User: How can a nanobody grip a helical surface where exposed methionine and leucine side chains lie among lysines and glutamates? It must cover the greasy parts without burying charges unpaired. The target is the PABC domain of mouse polyadenylate-binding protein 1-like.

Target: HQPLTVSMLAAAPLHEQKQMIGERLYSLIHDACAPLTGKITGMLLELDNLELLLLLESPESLHAKIEEAVAVLQVHRE

Starting nanobody: QVQLQESGGGLVQAGGSLRLSCTTSGFTSDNYWISWFRQAPGEEREFVGEIFRLVSEPRYADSVKGRFTISRDNAKNTFYLQMNSLKTEDTAVYYCARESYSLSGGFRDGSGPWGQGTQVTVSS

The predicted pose of the binder on its target:
């Protein structure tokens, strides 16, 4: 992947911005939690795009958000 | 308003193939799934498969893995369910639905509209 920058994101239409972020998130989340990748990606995409860029730069922060999403999914699966 | 319309159902012999379409309109966000469900008479709706609109990685129920393929056509806002190697137990009304998930704990299962569905009948 090329790193996703604010400039790259701002140059794209809004609907493409979430796709650009989602593609990168999907890949990273797949490495961490393959069975839930799509659901977690969609859940995280609800966050502001600038926050998402920070998550893409910080494996520790992303992992914490993935754990948060997994916890939500476990509650609703019951 | 968000609208979904299923089409493409029909009568087909076991072993045959059929492609269903789910045409969408009125969407203001691309952060959603299209999920396919089916319901035989007297049964609860059964999950068939889903595709995330933003990242094309479809997921399938075990009963249809390897036989069904979900795809999308972004230009037409249409999603497809390609059904191959059909079996009599695949006989059902097939529905598509829009779904979304959030960190705040809200799931939007089958937000609709759920249309009449499209009947798939597989004869032996």
């Amino acid at each position: 992947h090329q790193p996703l920058t604010v400039s790259m994101l701002a140059a794209a239409p809004l609907h493409e911005q979430k796709q650009m972020i989602g593609e990168r998130l999907y890949s990273l989340i797949h490495d961490a939690c393959a069975p839930l990748t799509g659901k977690i990606t969609g859940m995280l995409l609800e966050l502001d795009n600038l926050e998402l860029l920070l998550l893409l730069e910080s494996p520790e922060s992303l992992h914490a958000k993935i754990e948060e999403a997994v916890a939500v999914l476990q509650v609703h699966r019951e | 308003q968000v609208q979904l319309q299923e089409s493409g159902g029909g009568l087909v012999q076991a072993g045959g193939s059929l492609r269903l379409s789910c045409t969408t309109s009125g969407f203001t966000s691309d952060n959603y799934w299209i999920s396919w469900f089916r319901q035989a008479p007297g049964e609860e709706r059964e999950f068939v498969g889903e595709i995330f609109r933003l990242v094309s990685e479809p997921r399938y129920a075990d009963s249809v893995k390897g036989r069904f393929t979900i795809s999308r056509d972004n230009a037409k806002n249409t999603f497809y369910l390609q059904m191959n190697s059909l079996k009599t137990e695949d006989t059902a009304v097939y529905y598509c639905a829009r779904e979304s998930y959030s960190l705040s704990g809200g799931f939007r299962d089958g937000s609709g509209p759920w249309g009449q569905g499209t009947q798939v009948t597989v004869s032996s």

Reply: All structures and binding outcomes here are computed, and none is backed by experiment. Numbering runs sequentially along each chain, not by an antibody scheme. Each design edits the template, the best nanobody so far.

User: What does Trp33Thr/Leu103Asn/Phe107Tyr do?

Reply: These CDR1 and CDR3 residues have no assignable contacts, since the starting nanobody cannot be placed reliably. Predicted affinity is probably lower, so the template stays. The placement remains uncertain and offers no explanation.

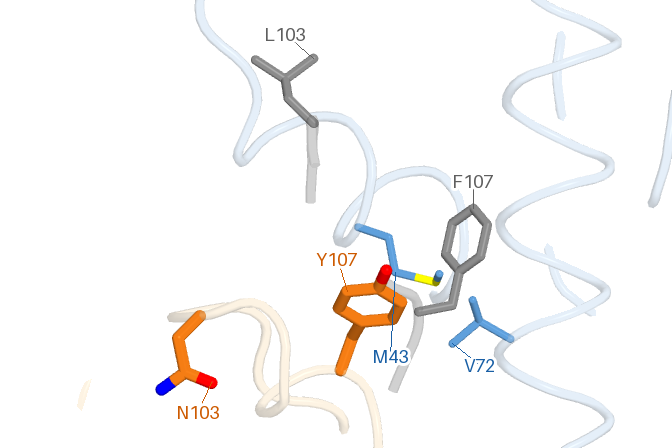
Leu103Asn/Phe107Tyr near target Met43 and Val72, with the old binder overlaid on the new pose, old side chains gray, new ones orange and target residues blue. In every panel, a dashed line is a polar contact in that particular model; the discussion ignores those that don't recur across predictions.

User: And Ser56Gly/Gly105Ala?

Reply: Neither Ser56 in CDR2 nor Gly105 in CDR3 has a known partner. The design is predicted to bind more tightly and becomes the template. It now docks credibly, with Gly56 grazing target Tyr26 and Ala105 making no lasting contact. Moving a glycine may change which loop shapes are accessible.

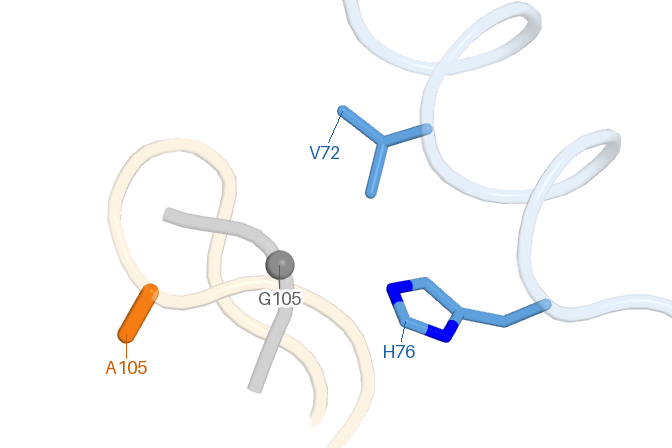
Gly105Ala beside target Val72 and His76.

User: What about Asn31Leu in CDR1?

Reply: Asn31 rests on target Gly42 and hydrogen-bonds to its backbone and to Glu46. Predicted affinity is about the same, and Asn31 stays. Leucine lies against target Leu45 and Glu46, while binder Glu50 gains a salt bridge to target Lys39. These gains may offset the lost hydrogen bonds.

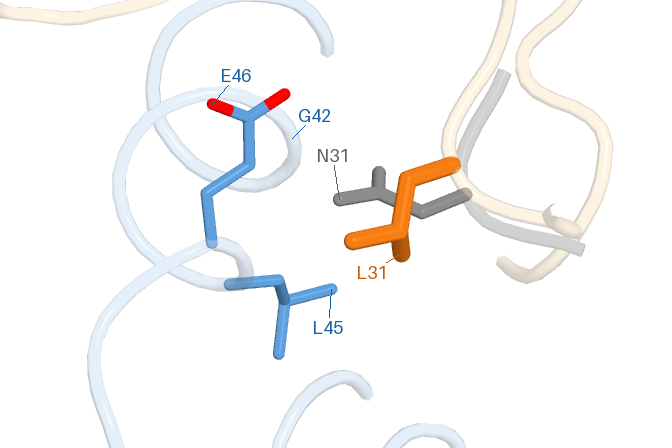
Asn31Leu with target Gly42, Leu45 and Glu46.

User: How does Trp33Ile/Leu54Ile/Glu57Arg fare?

Reply: Trp33 covers target Gly38, Lys39 and Gly42. In CDR2, Leu54 makes a backbone hydrogen bond to target Gln19, and Glu57 brushes Tyr26. The edits are predicted to strengthen binding and are kept. Ile33 retains Gly38 and Lys39, Ile54 nestles against target Lys18, Gln19 and Leu45, and Arg57 lies on Tyr26 while pairing with target Glu23. The charge reversal plausibly suits that acidic neighbor, but its share is not isolated.

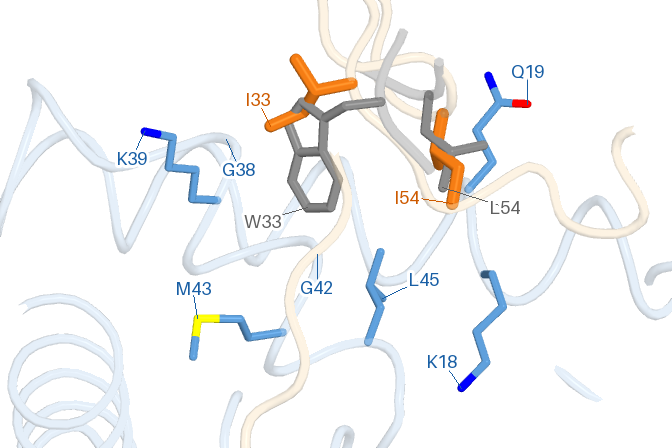
Trp33Ile/Leu54Ile among target Lys18, Gln19, Gly38, Lys39 and Leu45.

User: What happens with Phe52His/Arg57Lys?

Reply: Phe52 in CDR2 sits against target Tyr26, Thr41, Gly42 and Leu45, and Arg57 engages Glu23 and Tyr26. Little change in binding is expected, so the template stands. His52 makes only glancing contacts, and Lys57 loses the salt bridge but stays on Tyr26, adding a backbone hydrogen bond that may compensate.

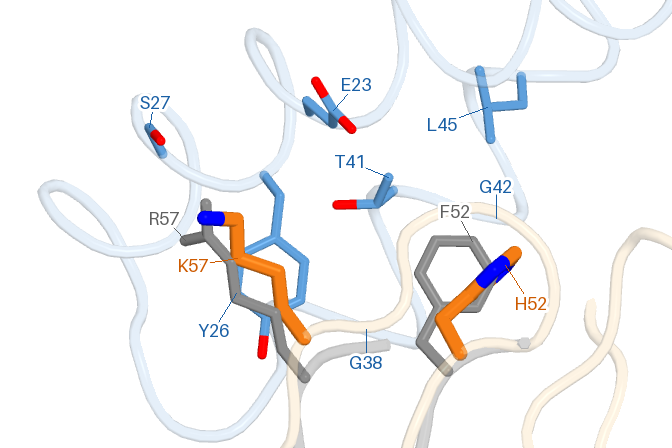
Phe52His/Arg57Lys with target Glu23, Tyr26, Gly42 and Leu45.

User: And Phe52Tyr/Arg57Glu at the same positions?

Reply: The starting contacts are again Phe52's patch around target Thr41 and Arg57's hold on Glu23 and Tyr26. Predicted affinity is lower, and the pair is dropped. Tyr52 keeps much of the packing, while Glu57 has only a backbone hydrogen bond to Tyr26. Repulsion from Glu23 is a reasonable suspect, although the added hydroxyl could also matter.

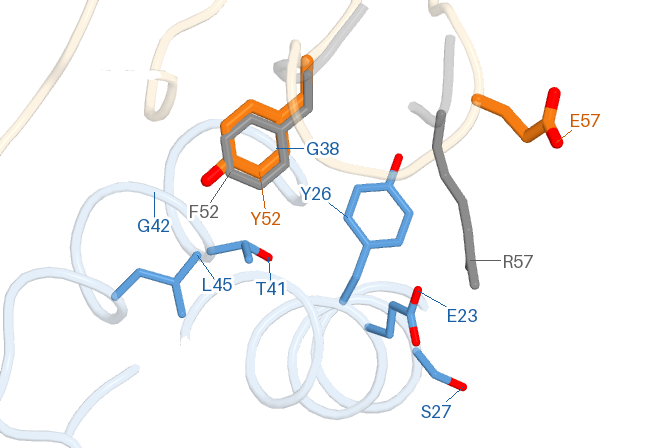
Phe52Tyr/Arg57Glu with target Glu23, Tyr26, Gly38 and Thr41.

User: What follows from Ile54Phe/Arg108Lys/Asp109Glu?

Reply: Ile54 touches target Lys18, Gln19 and Leu45, whereas the two CDR3 residues have no stable partners. This combination is expected to hurt and is set aside. The nanobody no longer settles convincingly on the target. A phenyl ring may be too bulky at 54, but no contacts confirm that.

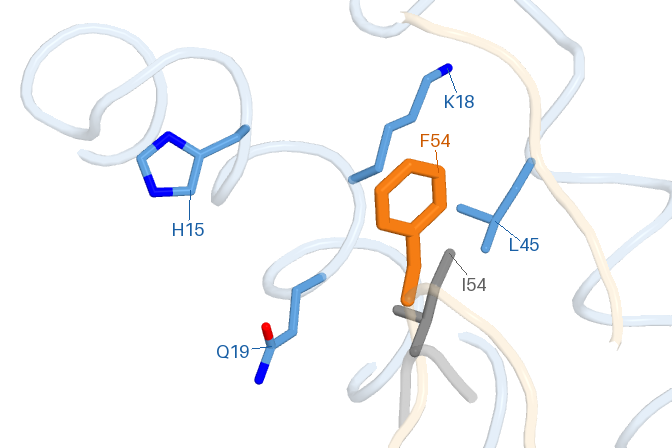
Ile54Phe near target His15, Lys18, Gln19 and Leu45.

User: What about Pro58Thr alone?

Reply: Pro58 in CDR2 makes no persistent target contact. Predicted affinity is much higher, and Thr58 enters the template. Threonine only skims target Tyr26, but neighboring binder Arg57 gains a hydrogen bond to target Ser27. Removing proline's backbone constraint may let this stretch sit better.

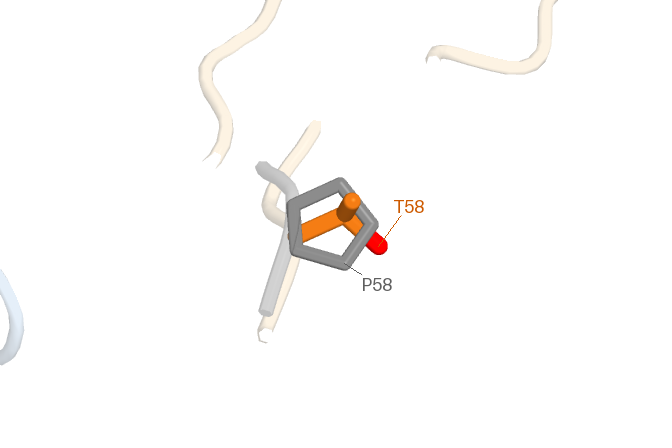
Pro58Thr, with no target residue close enough to draw.

User: And Thr58Tyr?

Reply: Thr58 has just that light touch on target Tyr26. Tyrosine is predicted to weaken binding, so threonine stays. The ring adds no real packing there, and despite gains elsewhere, binder Phe52, Tyr101 and Leu103 lose target Leu45, Leu73 and Glu68, respectively. Removing proline is apparently not the whole story, and a small or branched side chain may matter too.

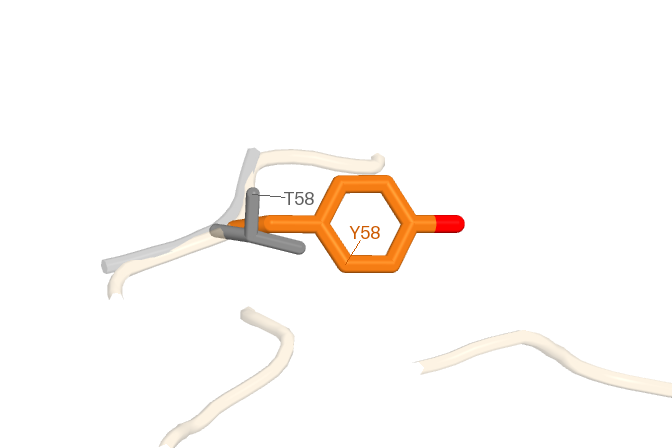
Thr58Tyr, with no target residue within drawing range.

User: How about Phe52Leu/Phe107Leu/Asp109Glu?

Reply: Phe52 contacts target Tyr26, Thr41, Gly42 and Leu45, Phe107 grazes His76, and Asp109 has no regular partner. The design is predicted to bind more tightly, and all three edits carry forward. Leu52 keeps Tyr26 and Thr41, while Leu107 and Glu109 hold nothing steadily. The contacts do not explain the gain.

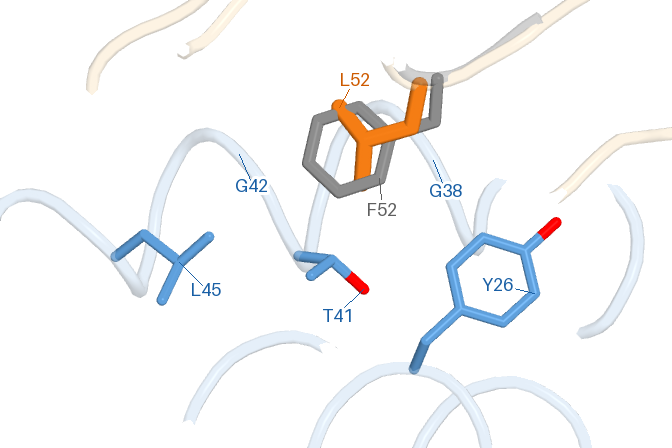
Phe52Leu among target Tyr26, Thr41, Gly42 and Leu45.

User: What does Tyr101Ala do in CDR3?

Reply: Tyr101 spans target Lys39, Met43 and Leu73. Predicted affinity is probably lower, and tyrosine is retained. Alanine reaches only Met43. A new salt bridge from binder Glu99 to Lys39 may partly cushion the loss of the ring's broad surface.

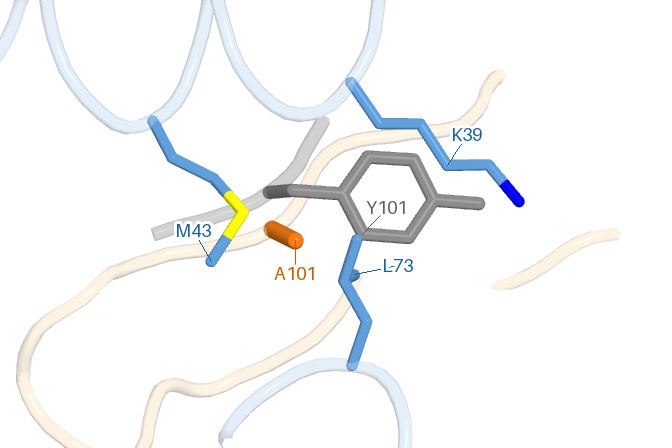
Tyr101Ala with target Lys39, Met43 and Leu73.

User: And Ile33Leu?

Reply: Ile33 lies against target Gly38 and Lys39. The edit is expected to help slightly and joins the template. Leucine touches the same residues, so its different branching may simply fit that surface a little better.

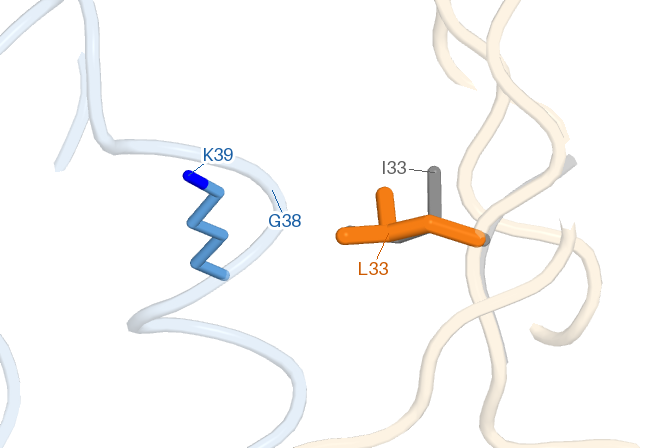
Ile33Leu beside target Gly38 and Lys39.

User: What comes of Asp30Asn/Leu33Lys/Tyr101Glu?

Reply: Asp30 in CDR1 hydrogen-bonds to target His15, Leu33 covers Gly38 and Lys39, and Tyr101 meets Lys39, Met43 and Leu73. The design is predicted to bind far more weakly and is discarded. No dependable pose emerges. Lysine beside target Lys39 and glutamate against a nonpolar patch could both be costly.

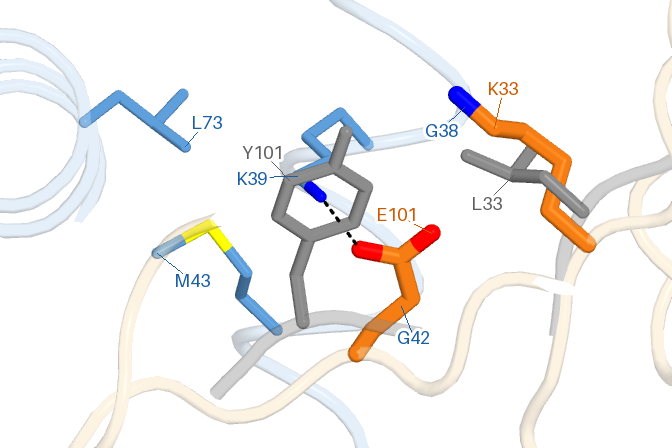
Leu33Lys/Tyr101Glu near target Gly38, Lys39, Met43 and Leu73.

User: And Leu52His/Arg57Lys/Arg108Glu?

Reply: In this template Leu52 touches target Thr41, Arg57 engages Tyr26 and Ser27, and Arg108 forms a salt bridge with target Glu46. Predicted affinity is much lower, so none is kept. His52 makes only faint contacts, Lys57 keeps Tyr26 without Ser27, and Glu108 lies on target His76. His52 and Lys57 are tolerated together in an earlier template, which casts suspicion on the charge reversal, but their surroundings have changed too.

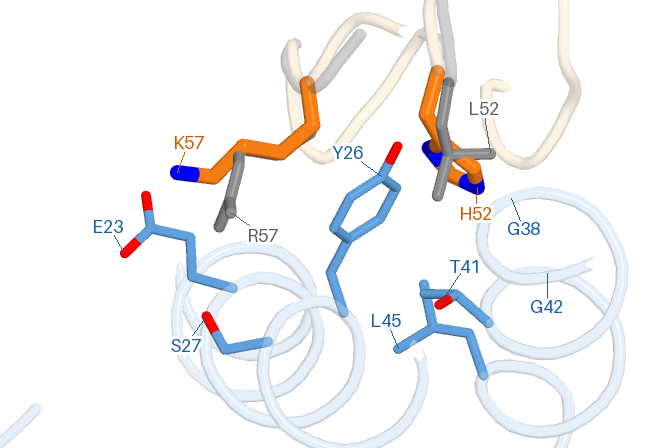
Leu52His/Arg57Lys with target Tyr26, Ser27, Thr41 and Gly42.

User: What about Val55Asp/Arg57Ile/Tyr101Asn?

Reply: Val55 in CDR2 rests on target Gly22 and Glu23, Arg57 holds Tyr26 and Ser27, and Tyr101 covers the patch around target Met43. These edits are expected to hurt greatly, leaving the template unchanged. The new placement is unreliable. Plausible causes are an acid beside Glu23, the lost arginine hydrogen bond and the missing aromatic ring.

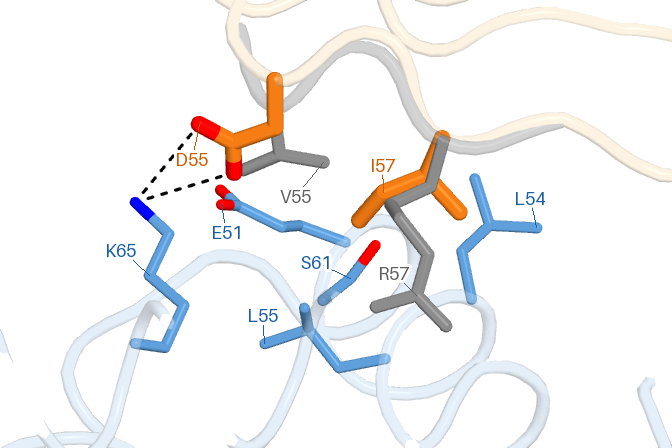
Val55Asp/Arg57Ile, with the old binder overlaid on the new pose, near target Glu51, Leu54, Leu55, Ser61 and Lys65.

User: How does Ser100Thr/Ala105Pro fare in CDR3?

Reply: Ser100 has no consistent partner, and Ala105 makes a backbone hydrogen bond to target His76. Predicted binding is essentially unchanged, and the template stays. Neither new residue holds the target, but binder Ser102 gains a hydrogen bond to target Glu46. The His76 bond appears dispensable.

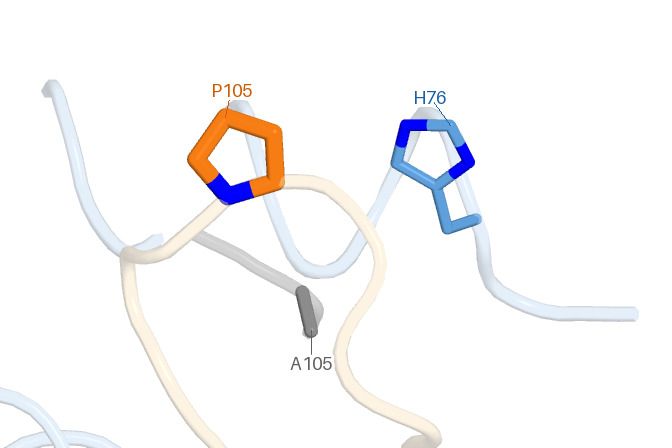
Ala105Pro beside target His76.

User: What does Asp30Asn/Asn31Leu/Leu103Thr do?

Reply: Asp30 and Asn31 hydrogen-bond to target His15 and Gly42, respectively, and Leu103 sits among target Met43, Leu44, Leu47, Glu68 and Ala69. The edits are predicted to weaken binding sharply and are dropped. Asn30 loses His15, Leu31 meets target Lys18 and Leu45, and Thr103 merely brushes Val72 and His76. Since Asn31Leu alone is neutral in an earlier template, vacating the largely hydrophobic pocket is a likely cause, though Asp30Asn may contribute.

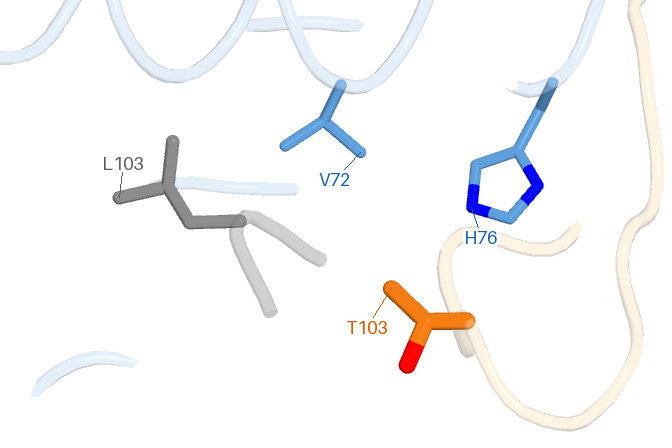
Leu103Thr near target Val72 and His76, with the old binder overlaid on the new pose.

User: And Leu33Tyr?

Reply: Leu33 rests on target Gly38 and Lys39. Predicted affinity is far lower, so leucine remains. Tyrosine touches and hydrogen-bonds to Lys39, but binder Ile54 loses target Leu45 and binder Leu103 loses target Met43. The larger ring may prop the surfaces apart, costing more than a hydrogen bond repays.

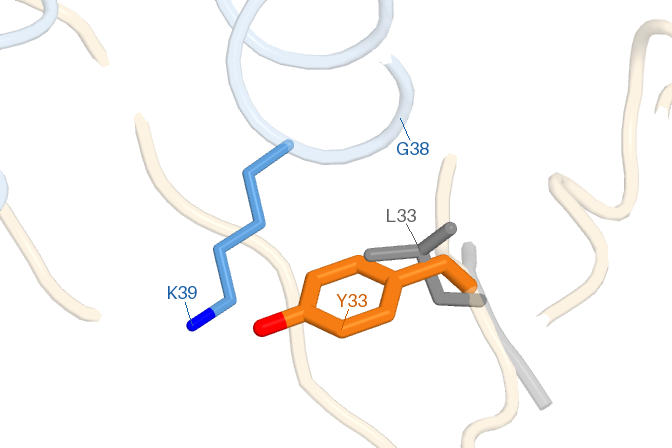
Leu33Tyr beside target Gly38 and Lys39.

User: What about Arg108Ser?

Reply: Arg108 pairs with target Glu46. The edit is expected neither to help nor to hurt and is not adopted. Ser108 touches target His76, and binder Ser102 picks up a hydrogen bond to Glu46, which suggests the salt bridge is replaceable.

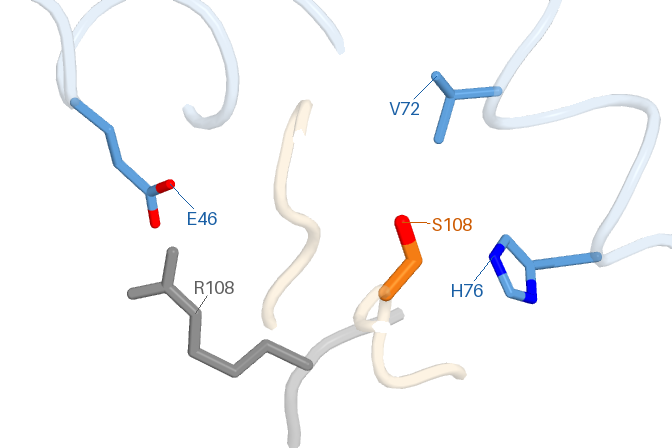
Arg108Ser with target Glu46, Val72 and His76.

User: Which design comes out best overall?

Reply: It is the template established by Ile33Leu. It differs from the start by Trp33Leu/Phe52Leu/Leu54Ile/Ser56Gly/Glu57Arg/Pro58Thr/Gly105Ala/Phe107Leu/Asp109Glu, has a confidently modelled interface, and is predicted to bind far more tightly.

Final nanobody: QVQLQESGGGLVQAGGSLRLSCTTSGFTSDNYLISWFRQAPGEEREFVGEILRIVGRTRYADSVKGRFTISRDNAKNTFYLQMNSLKTEDTAVYYCARESYSLSAGLREGSGPWGQGTQVTVSS

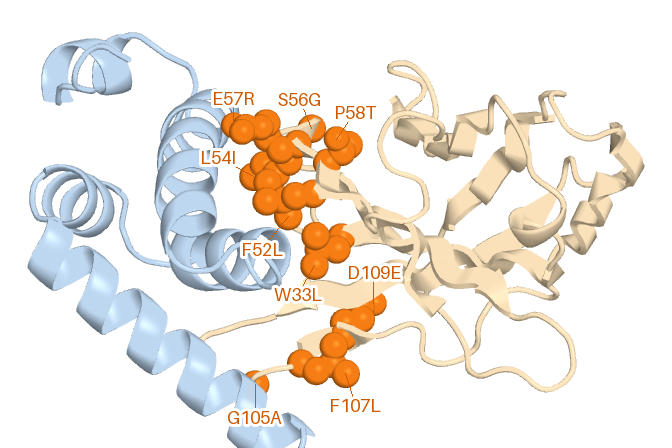
The whole final complex, with the target pale blue, the binder pale orange and side chains that differ from the start as orange spheres.

User: So what does this target want from a binder?

Reply: The predictions favor a hydrophobic center, with binder Leu103 among target Met43, Leu44 and Leu47, and probably a broad ring like Tyr101 across Lys39, Met43 and Leu73. Beside these they favor moderately sized aliphatic side chains: Leu33 on target Gly38 and Lys39, Leu52 on Thr41, Ile54 on Lys18 and Leu45, and Val55 on Gly22 and Glu23.

Around that center, the favored design has hydrogen bonds from binder Asp30, Asn31, Arg57 and Arg59 to target His15, Gly42, Ser27 and Pro35, respectively. Threonine at binder position 58 is preferred to proline or tyrosine despite hardly touching the target, whereas the Arg108 salt bridge looks optional.

The predictions argue most directly against tyrosine at binder position 33. On the less certain evidence of combined edits, they also disfavor a bulky ring at 54, acids at 55, 57 or 108 near the target's glutamates, and charged or small polar residues at 33, 101 and 103.